Side-chain swaps in a nanobody against an ArnR1-like winged helix protein

A lone phenylalanine, on a helix near the start of the target's chain, stood out in a site otherwise rich in arginines and aliphatic side chains. The target was an archaeal ArnR1-like winged helix-turn-helix domain-containing protein, and the binder was a nanobody of 117 residues. All structures and outcomes here were computed, so they are plausible predictions that no measurement has confirmed.

Target sequence: MDEGFILANKFRRVIFDELVSGETDIKRIWKKNRMIPRVAQRIIDEFISGGIVEKKGNTYVFTEEGKKLVETIGK

Starting nanobody: QLQLVESGGGLVQAGGSLRLSCTASGSFDEAGWFRQGPGKEREFVASISRSGGSTYYVDSVKGRFTISRDNAKNTLYLQMNSLKSEDTAVYYCAAFQFNDYDMSHHWGKGTRVTVSS

Predicted structure:
Amino acid sequence: MDEGFILANKFRRVIFDELVSGETDIKRIWKKNRMIPRVAQRIIDEFISGGIVEKKGNTYVFTEEGKKLVETIGK
Amino acid sequence: QLQLVESGGGLVQAGGSLRLSCTASGSFDEAGWFRQGPGKEREFVASISRSGGSTYYVDSVKGRFTISRDNAKNTLYLQMNSLKSEDTAVYYCAAFQFNDYDMSHHWGKGTRVTVSS
């Protein structure tokens, strides 16, 4: 998954930034950001398919590949 | 580009019913209703998938509100029953369109619902 895919869409960027900030609970993310729950889940599923996010129990965290992307986008 | 027009708001007594409509200028994917009460932030109310097969409701409206859609008319509905004063808000239609690289989010201008006791 490349940075252009995330940066090109406002909602992908919102979810990505929430995860960067340490938030791991998708319900808190979509409530805070006034998102439709299925849209938020769809974006998380894209990040999982793209190998940058993984599900641990009821939380979502970056993979090693995801952490590299955080450094690229954050600069 | 996708335009959304809500209708059906008004003044109703507690315990009453209203049906909101939202007509879109074209087809859409995930859709839902949000509301903003006096002095509050806009909050999620209900959502529905493109096919209509999956719906989701905030706990405070479960059993009282029903979201539905008619894709032939590009229209989203919210049937609101057993209305309470706390349901007083401006109700906003929201619709999403998806493609390979983008998803676009569209809001209507809102329709006011006032529930009097």
């Amino acid at each position: 998954m490349d940075e252009g895919f995330i940066l090109a869409n406002k909602f992908r960027r919102v979810i990505f930034d929430e995860l960067v900030s340490g938030e791991t609970d998708i319900k808190r993310i979509w409530k805070k950001n006034r998102m439709i729950p299925r849209v938020a889940q769809r974006i998380i599923d894209e990040f999982i398919s793209g190998g940058i996010v993984e599900k641990k129990g009821n939380t979502y965290v970056f993979t090693e590949e995801g952490k590299k992307l955080v450094e690229t986008i954050g600069k | 580009q996708l335009q959304l027009v809500e209708s059906g708001g008004g003044l109703v007594q507690a315990g009453g019913s209203l049906r909101l409509s939202c007509t879109a200028s074209g087809s859409f994917d995930e859709a839902g209703w949000f509301r903003q009460g006096p002095g509050k932030e806009r909050e999620f109310v209900a959502s529905i998938s493109r096919s209509g097969g999956s719906t989701y409701y905030v706990d405070s409206v479960k059993g009282r509100f029903t979201i539905s859609r008619d894709n032939a008319k590009n229209t989203l509905y919210l049937q609101m029953n057993s209305l309470k004063s706390e349901d007083t808000a401006v109700y906003y239609c929201a619709a999403f369109q998806f493609n390979d690289y983008d998803m676009s989010h569209h809001w209507g201008k809102g329709t006011r619902v006032t529930v009097s006791s």

Numbering runs sequentially along each chain and follows no antibody scheme. In the starting model, that phenylalanine, target F11, lay against binder F96, M103 and H105. Binder F44 and Y56 rested on target W30 and P37, while binder E30 and E41 formed salt bridges with target R38 and R34, respectively. Each design made one swap in the running best and was compared with it.

With Y101A applied, predicted binding to the target was enhanced. The binder's tyrosine had only grazed target R12, and the alanine sat lightly beside target A8 and N9. Nearby, binder H105 gained contact with target V39, while binder M103 lost its packing against F11. Removing a bulky ring that did little may have let the loop settle differently. The swap was carried forward.

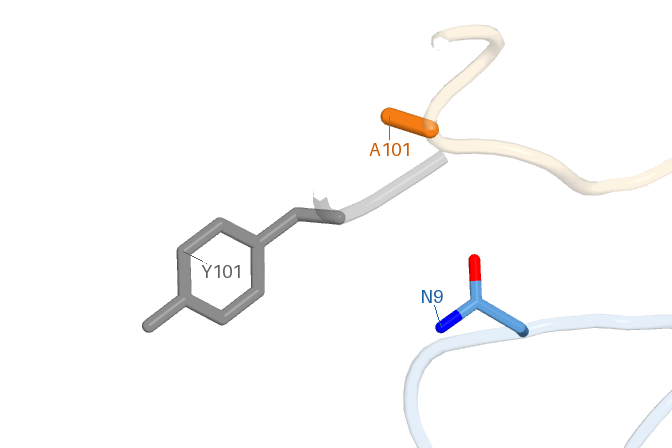
Y101A near target N9, with the old binder laid onto the new pose, the old side chain in gray, the new one in orange and the target residue in blue. Each close-up shows one of several predicted models, with close polar atoms joined by dashes; only those that persist from model to model count as bonds in the text.

S49K modified the binder next, and its computed affinity fell. The serine had just brushed target R38, whereas the longer lysine pressed against it, and binder S54 lost its contact with that arginine. Repulsion between the two positive charges probably outweighed the added packing, and the serine stayed.

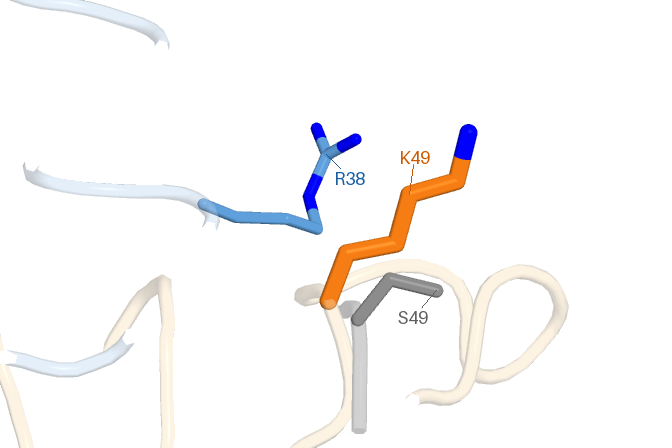
S49K beside target R38.

For H105E, the prediction was far worse binding. In the running best, the histidine lay against target F11, M35, I36 and V39 and hydrogen-bonded to the backbone of I36. Glutamate kept only F11, and binder E30 also came away from target I36. A carboxylate is costly to bury among nonpolar groups and cannot donate a hydrogen bond, which may explain why it fared poorly even on this positively charged surface.

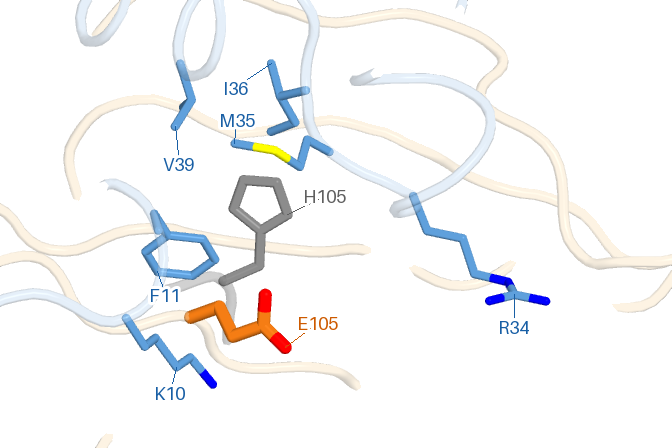
H105E with target K10, F11, R34, M35, I36 and V39.

With H105Y, modelled binding came out weaker than for the running best. Tyrosine still met target F11 but gave up the histidine's other contacts, including the backbone hydrogen bond. A new hydrogen bond from binder D102 to target N9 did not make up the difference. Tyrosine can donate a hydrogen bond, but its hydroxyl probably lay too far out to reach the same stretch of backbone.

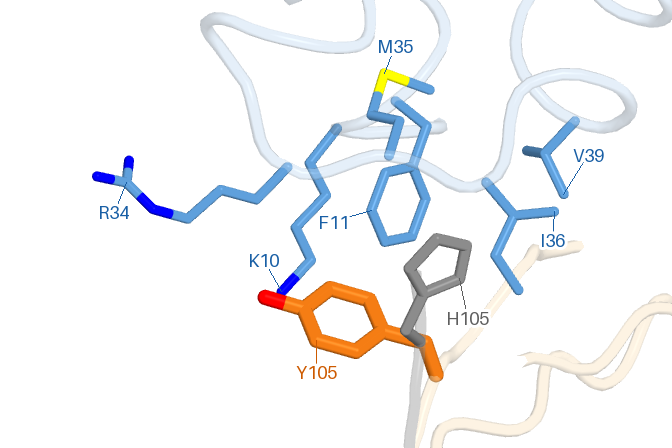
H105Y with target K10, F11, R34, M35, I36 and V39.

The thing to know about S47F is that it greatly weakened the predicted interaction. The binder's serine had made only glancing contact with target I36 and P37. The variant could not be placed reliably on the target, so there were no new contacts to interpret. One possibility is that a phenyl ring needed far more room than the serine had occupied.

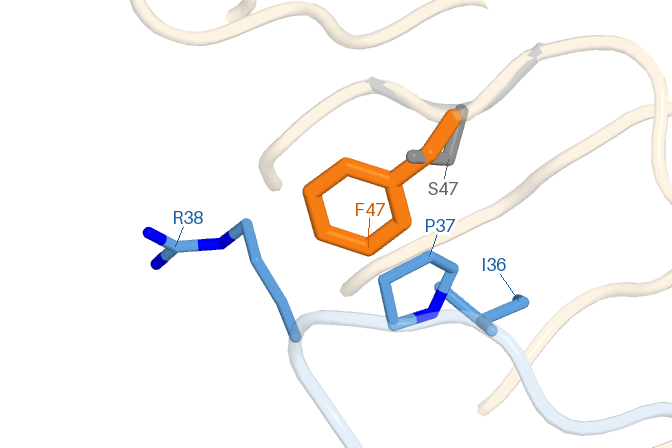
S47F laid onto the earlier design's pose, with target I36, P37 and R38.

Once E30D was applied, expected binding was reduced. The binder's glutamate had paired with target R38 while also packing against I36, R38 and V39. Aspartate, shorter by one methylene, kept the salt bridge and the contact with R38 but lost both hydrophobic neighbours. Although binder S49 gained contact with R38, the result suggested that reach mattered here as well as charge.

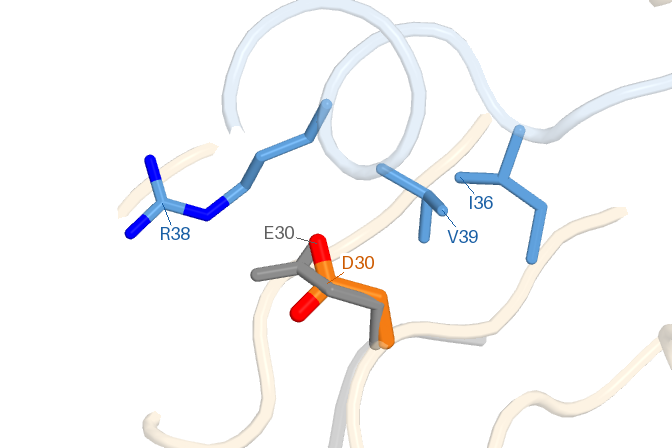
E30D with target I36, R38 and V39.

The binder was then modified through A31K, and its predicted affinity dropped. Alanine and lysine both only skimmed target I36. Elsewhere, binder F44 gained contact with I36 and binder F98 with target V39, so the contacts did not explain the loss. Extra positive charge near an arginine-rich surface was one possible cost.

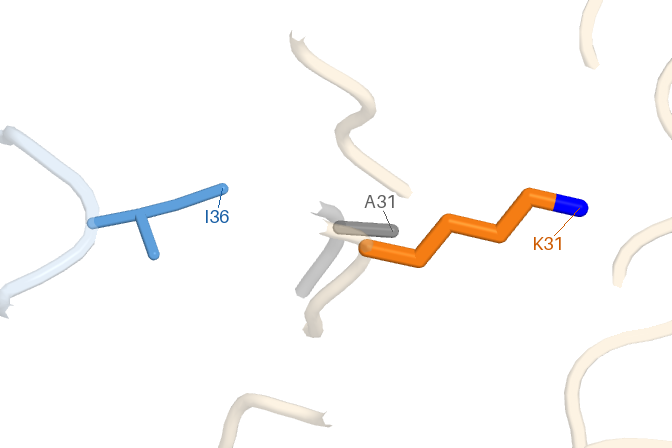
A31K beside target I36.

For S54Y, the computed verdict was no real difference. Both side chains lay against target R38, so the larger ring found no new partner. Around target R34, binder W107 gained a contact while binder E41 lost its salt bridge, changes that may have offset each other. The running best kept its serine.

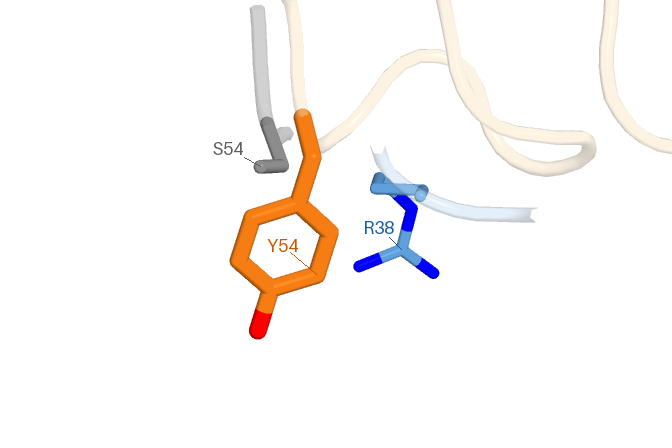
S54Y beside target R38.

With D102H, predicted binding came out weaker than for the running best. The aspartate had lightly touched target N9, K10 and F11. Histidine made similarly faint contact with target A8 and N9, and binder H105 lost its packing on target V39. The acid may have helped through longer-range attraction to K10 or by holding the loop in shape, neither of which requires close packing.

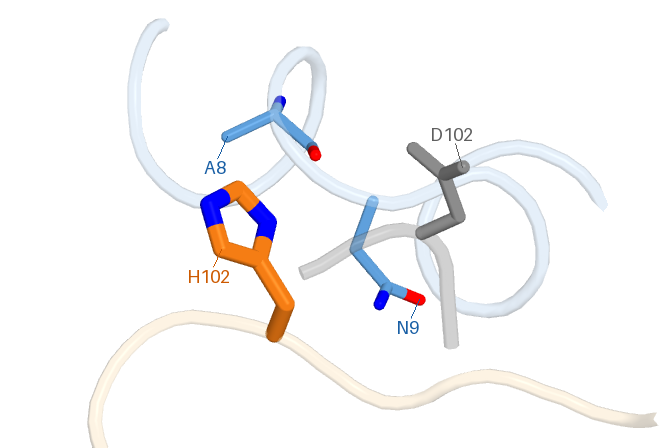
D102H near target A8 and N9, with the old binder laid onto the new pose.

What mattered about M103T was that it sharply weakened the modelled interaction. Methionine had reached both N9 and I43 on the target, whereas threonine merely brushed N9, K10 and F11. The salt bridge between binder E41 and target R34 also disappeared. A short, branched side chain probably could not replace a long, flexible one extending toward the hydrophobic I43.

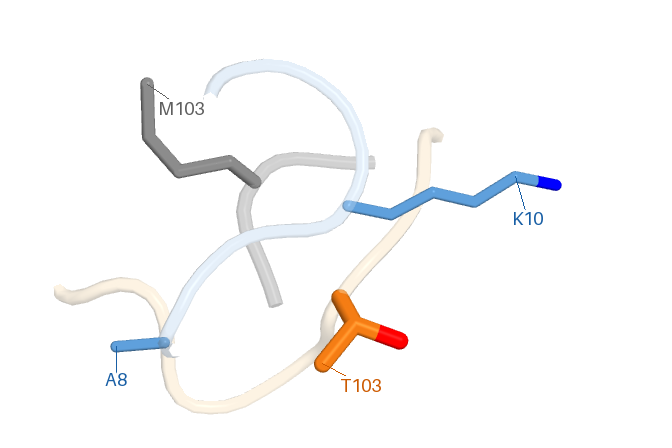
M103T near target A8 and K10, with the old binder laid onto the new pose.

With H105V in place, binding was predicted to be much reduced. Valine retained target F11 but lost M35, I36, V39 and the hydrogen bond to the target backbone. Binder F96 picked up I36, and binder D102 and the backbone of M103 formed hydrogen bonds with target N9. These gains apparently could not replace what the polar ring had supplied.

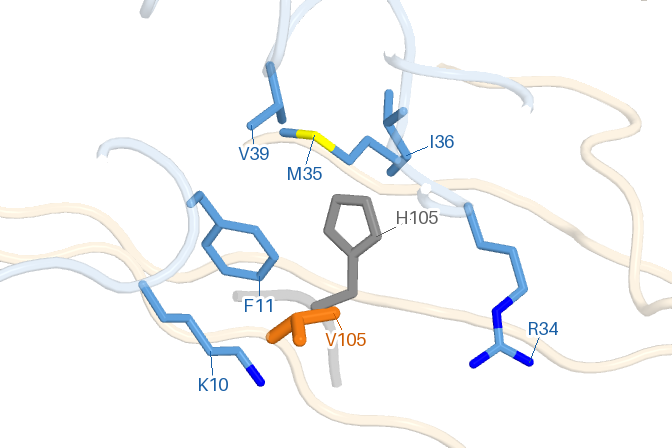
H105V with target K10, F11, R34, M35, I36 and V39.

H105I altered the same binder position, and computed affinity fell steeply. Despite being longer than valine, isoleucine also kept only target F11. Binder F96, D102 and the backbone of A101 gained interactions with target I36, N9 and R12, respectively, while binder E30 lost its packing on I36 and M103 its packing on N9. Hydrophobic bulk alone seemed insufficient here, even with so many nonpolar neighbours.

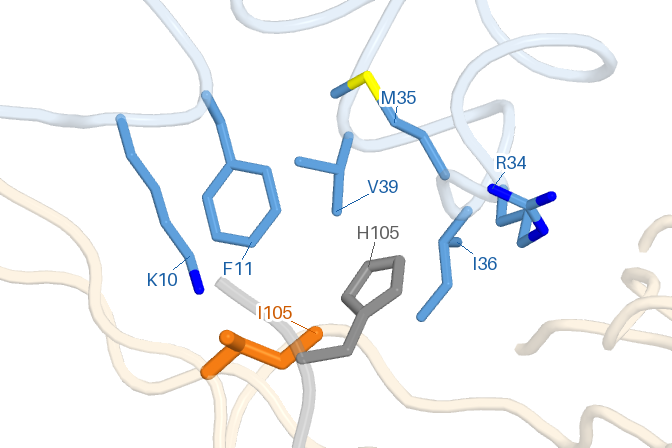
H105I with target K10, F11, R34, M35, I36 and V39.

For H105N, the prediction was better binding. Asparagine also packed only against target F11, but it replaced the hydrogen bond to the I36 backbone with one to the backbone of target R34. Binder S49, S104 and W107 gained contact with target R38, K10 and R34, respectively, while binder F34 lost I36. Of the residues tried at 105, only histidine and asparagine bonded to this target loop, which suggested that a well-placed hydrogen bond counted for more than broad packing. H105N joined Y101A in the running best.

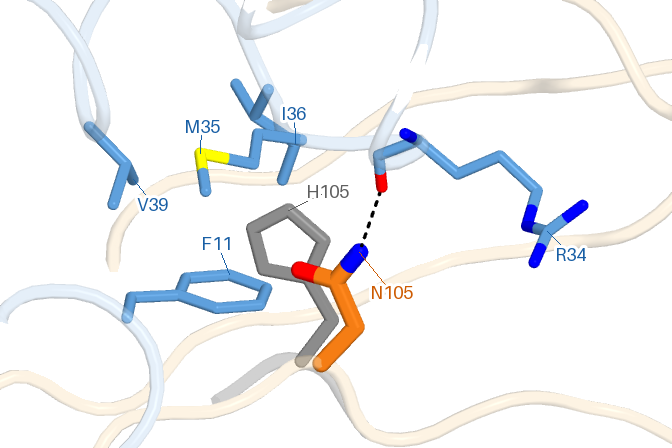
H105N with target F11, R34, M35, I36 and V39.

With F98W, modelled binding came out stronger than for the running best. Both rings lay against target V39 and R42, but an indole offers a broader face for nonpolar packing and for an arginine's positive charge. Elsewhere, binder M103 gained contact with target R12, and the binder's own R42 exchanged its packing on target R34 for a hydrogen bond made through its backbone. The larger ring, these adjustments or both may have accounted for the gain. The swap was carried forward.

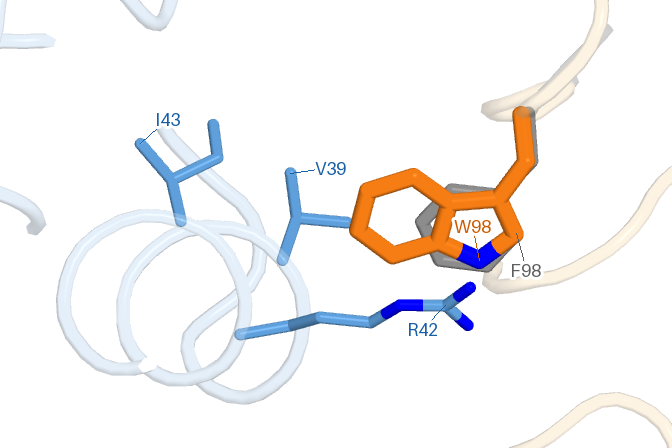
F98W with target V39, R42 and I43.

The thing to note about W98H is that it weakened the predicted interaction. Histidine stayed against target R42 but no longer reached V39. Binder M103 lost its contact with target R12 and a backbone-to-backbone hydrogen bond with F11, and the bond from binder R42 to target R34 went too. A new salt bridge between binder E30 and target R42 did not compensate. Together with the phenylalanine result, this pointed to a preference for a large, hydrophobic ring, and tryptophan stayed.

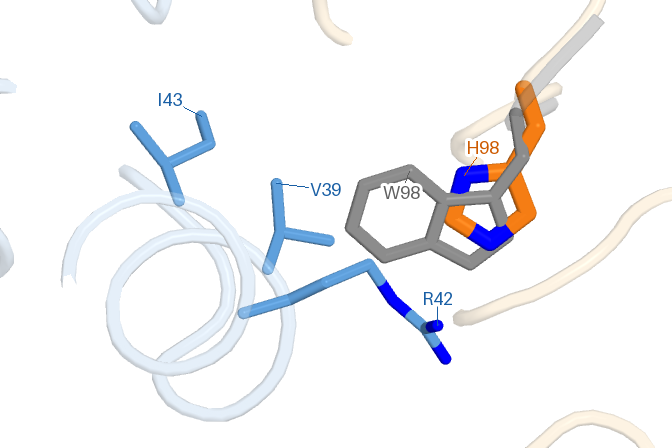
W98H with target V39, R42 and I43.

With A31D applied, expected binding was reduced. Like alanine, aspartate scarcely met target I36. Binder F34 and W98 gained contact with target I36 and I43, respectively, but target R34 lost its bonds to binder E41 and R42, and binder M103 lost its backbone bond to F11. Since lysine had also fared worse here, the sign of the charge was probably not the main issue. A small, neutral residue may simply have supported the binding face better.

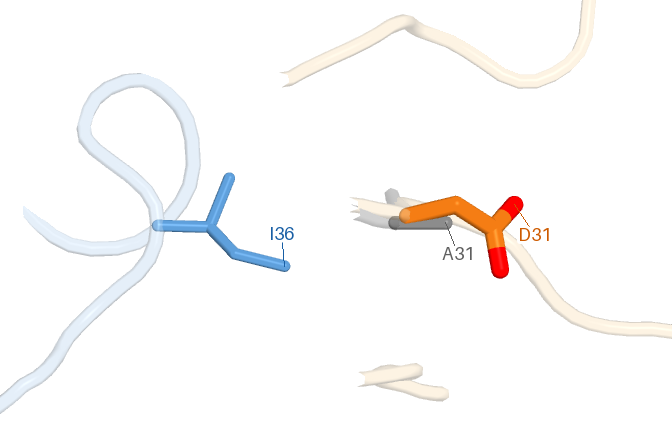
A31D beside target I36.

The best design overall was Y101A+H105N+F98W. It was predicted to bind far better than the starting nanobody, and its interface was modelled with confidence.

Final nanobody: QLQLVESGGGLVQAGGSLRLSCTASGSFDEAGWFRQGPGKEREFVASISRSGGSTYYVDSVKGRFTISRDNAKNTLYLQMNSLKSEDTAVYYCAAFQWNDADMSNHWGKGTRVTVSS

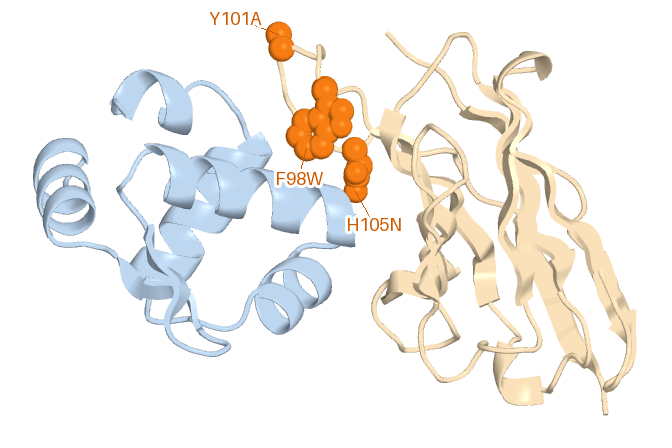
The whole final complex, with the target in pale blue, the binder in pale orange and the side chains that differ from the start as orange spheres.

The predictions favored a binder that covered the target's hydrophobic patch around F11, V39 and I43 while hydrogen-bonding to the backbone beside it. At binder position 105 that meant a compact polar side chain, with asparagine ahead of histidine. Position 98 did best with tryptophan across target V39 and R42, position 103 with the reach of methionine, and position 101 with alanine in place of tyrosine. Acids were preferred at 102 and at 30, where glutamate both paired with target R38 and reached its hydrophobic neighbours. Binder F44, Y56, F96 and E41 also carried the modelled interface, although they were never swapped.

The predictions disfavored acidic, aliphatic or large aromatic residues at binder position 105, and smaller side chains at 30, 98 and 103. They also argued against positive charge at 49 beside target R38, and against either charge at 31. A bulky ring was tolerated at 54 but strongly disfavored at 47, so a small residue making little contact did not necessarily mark room to grow.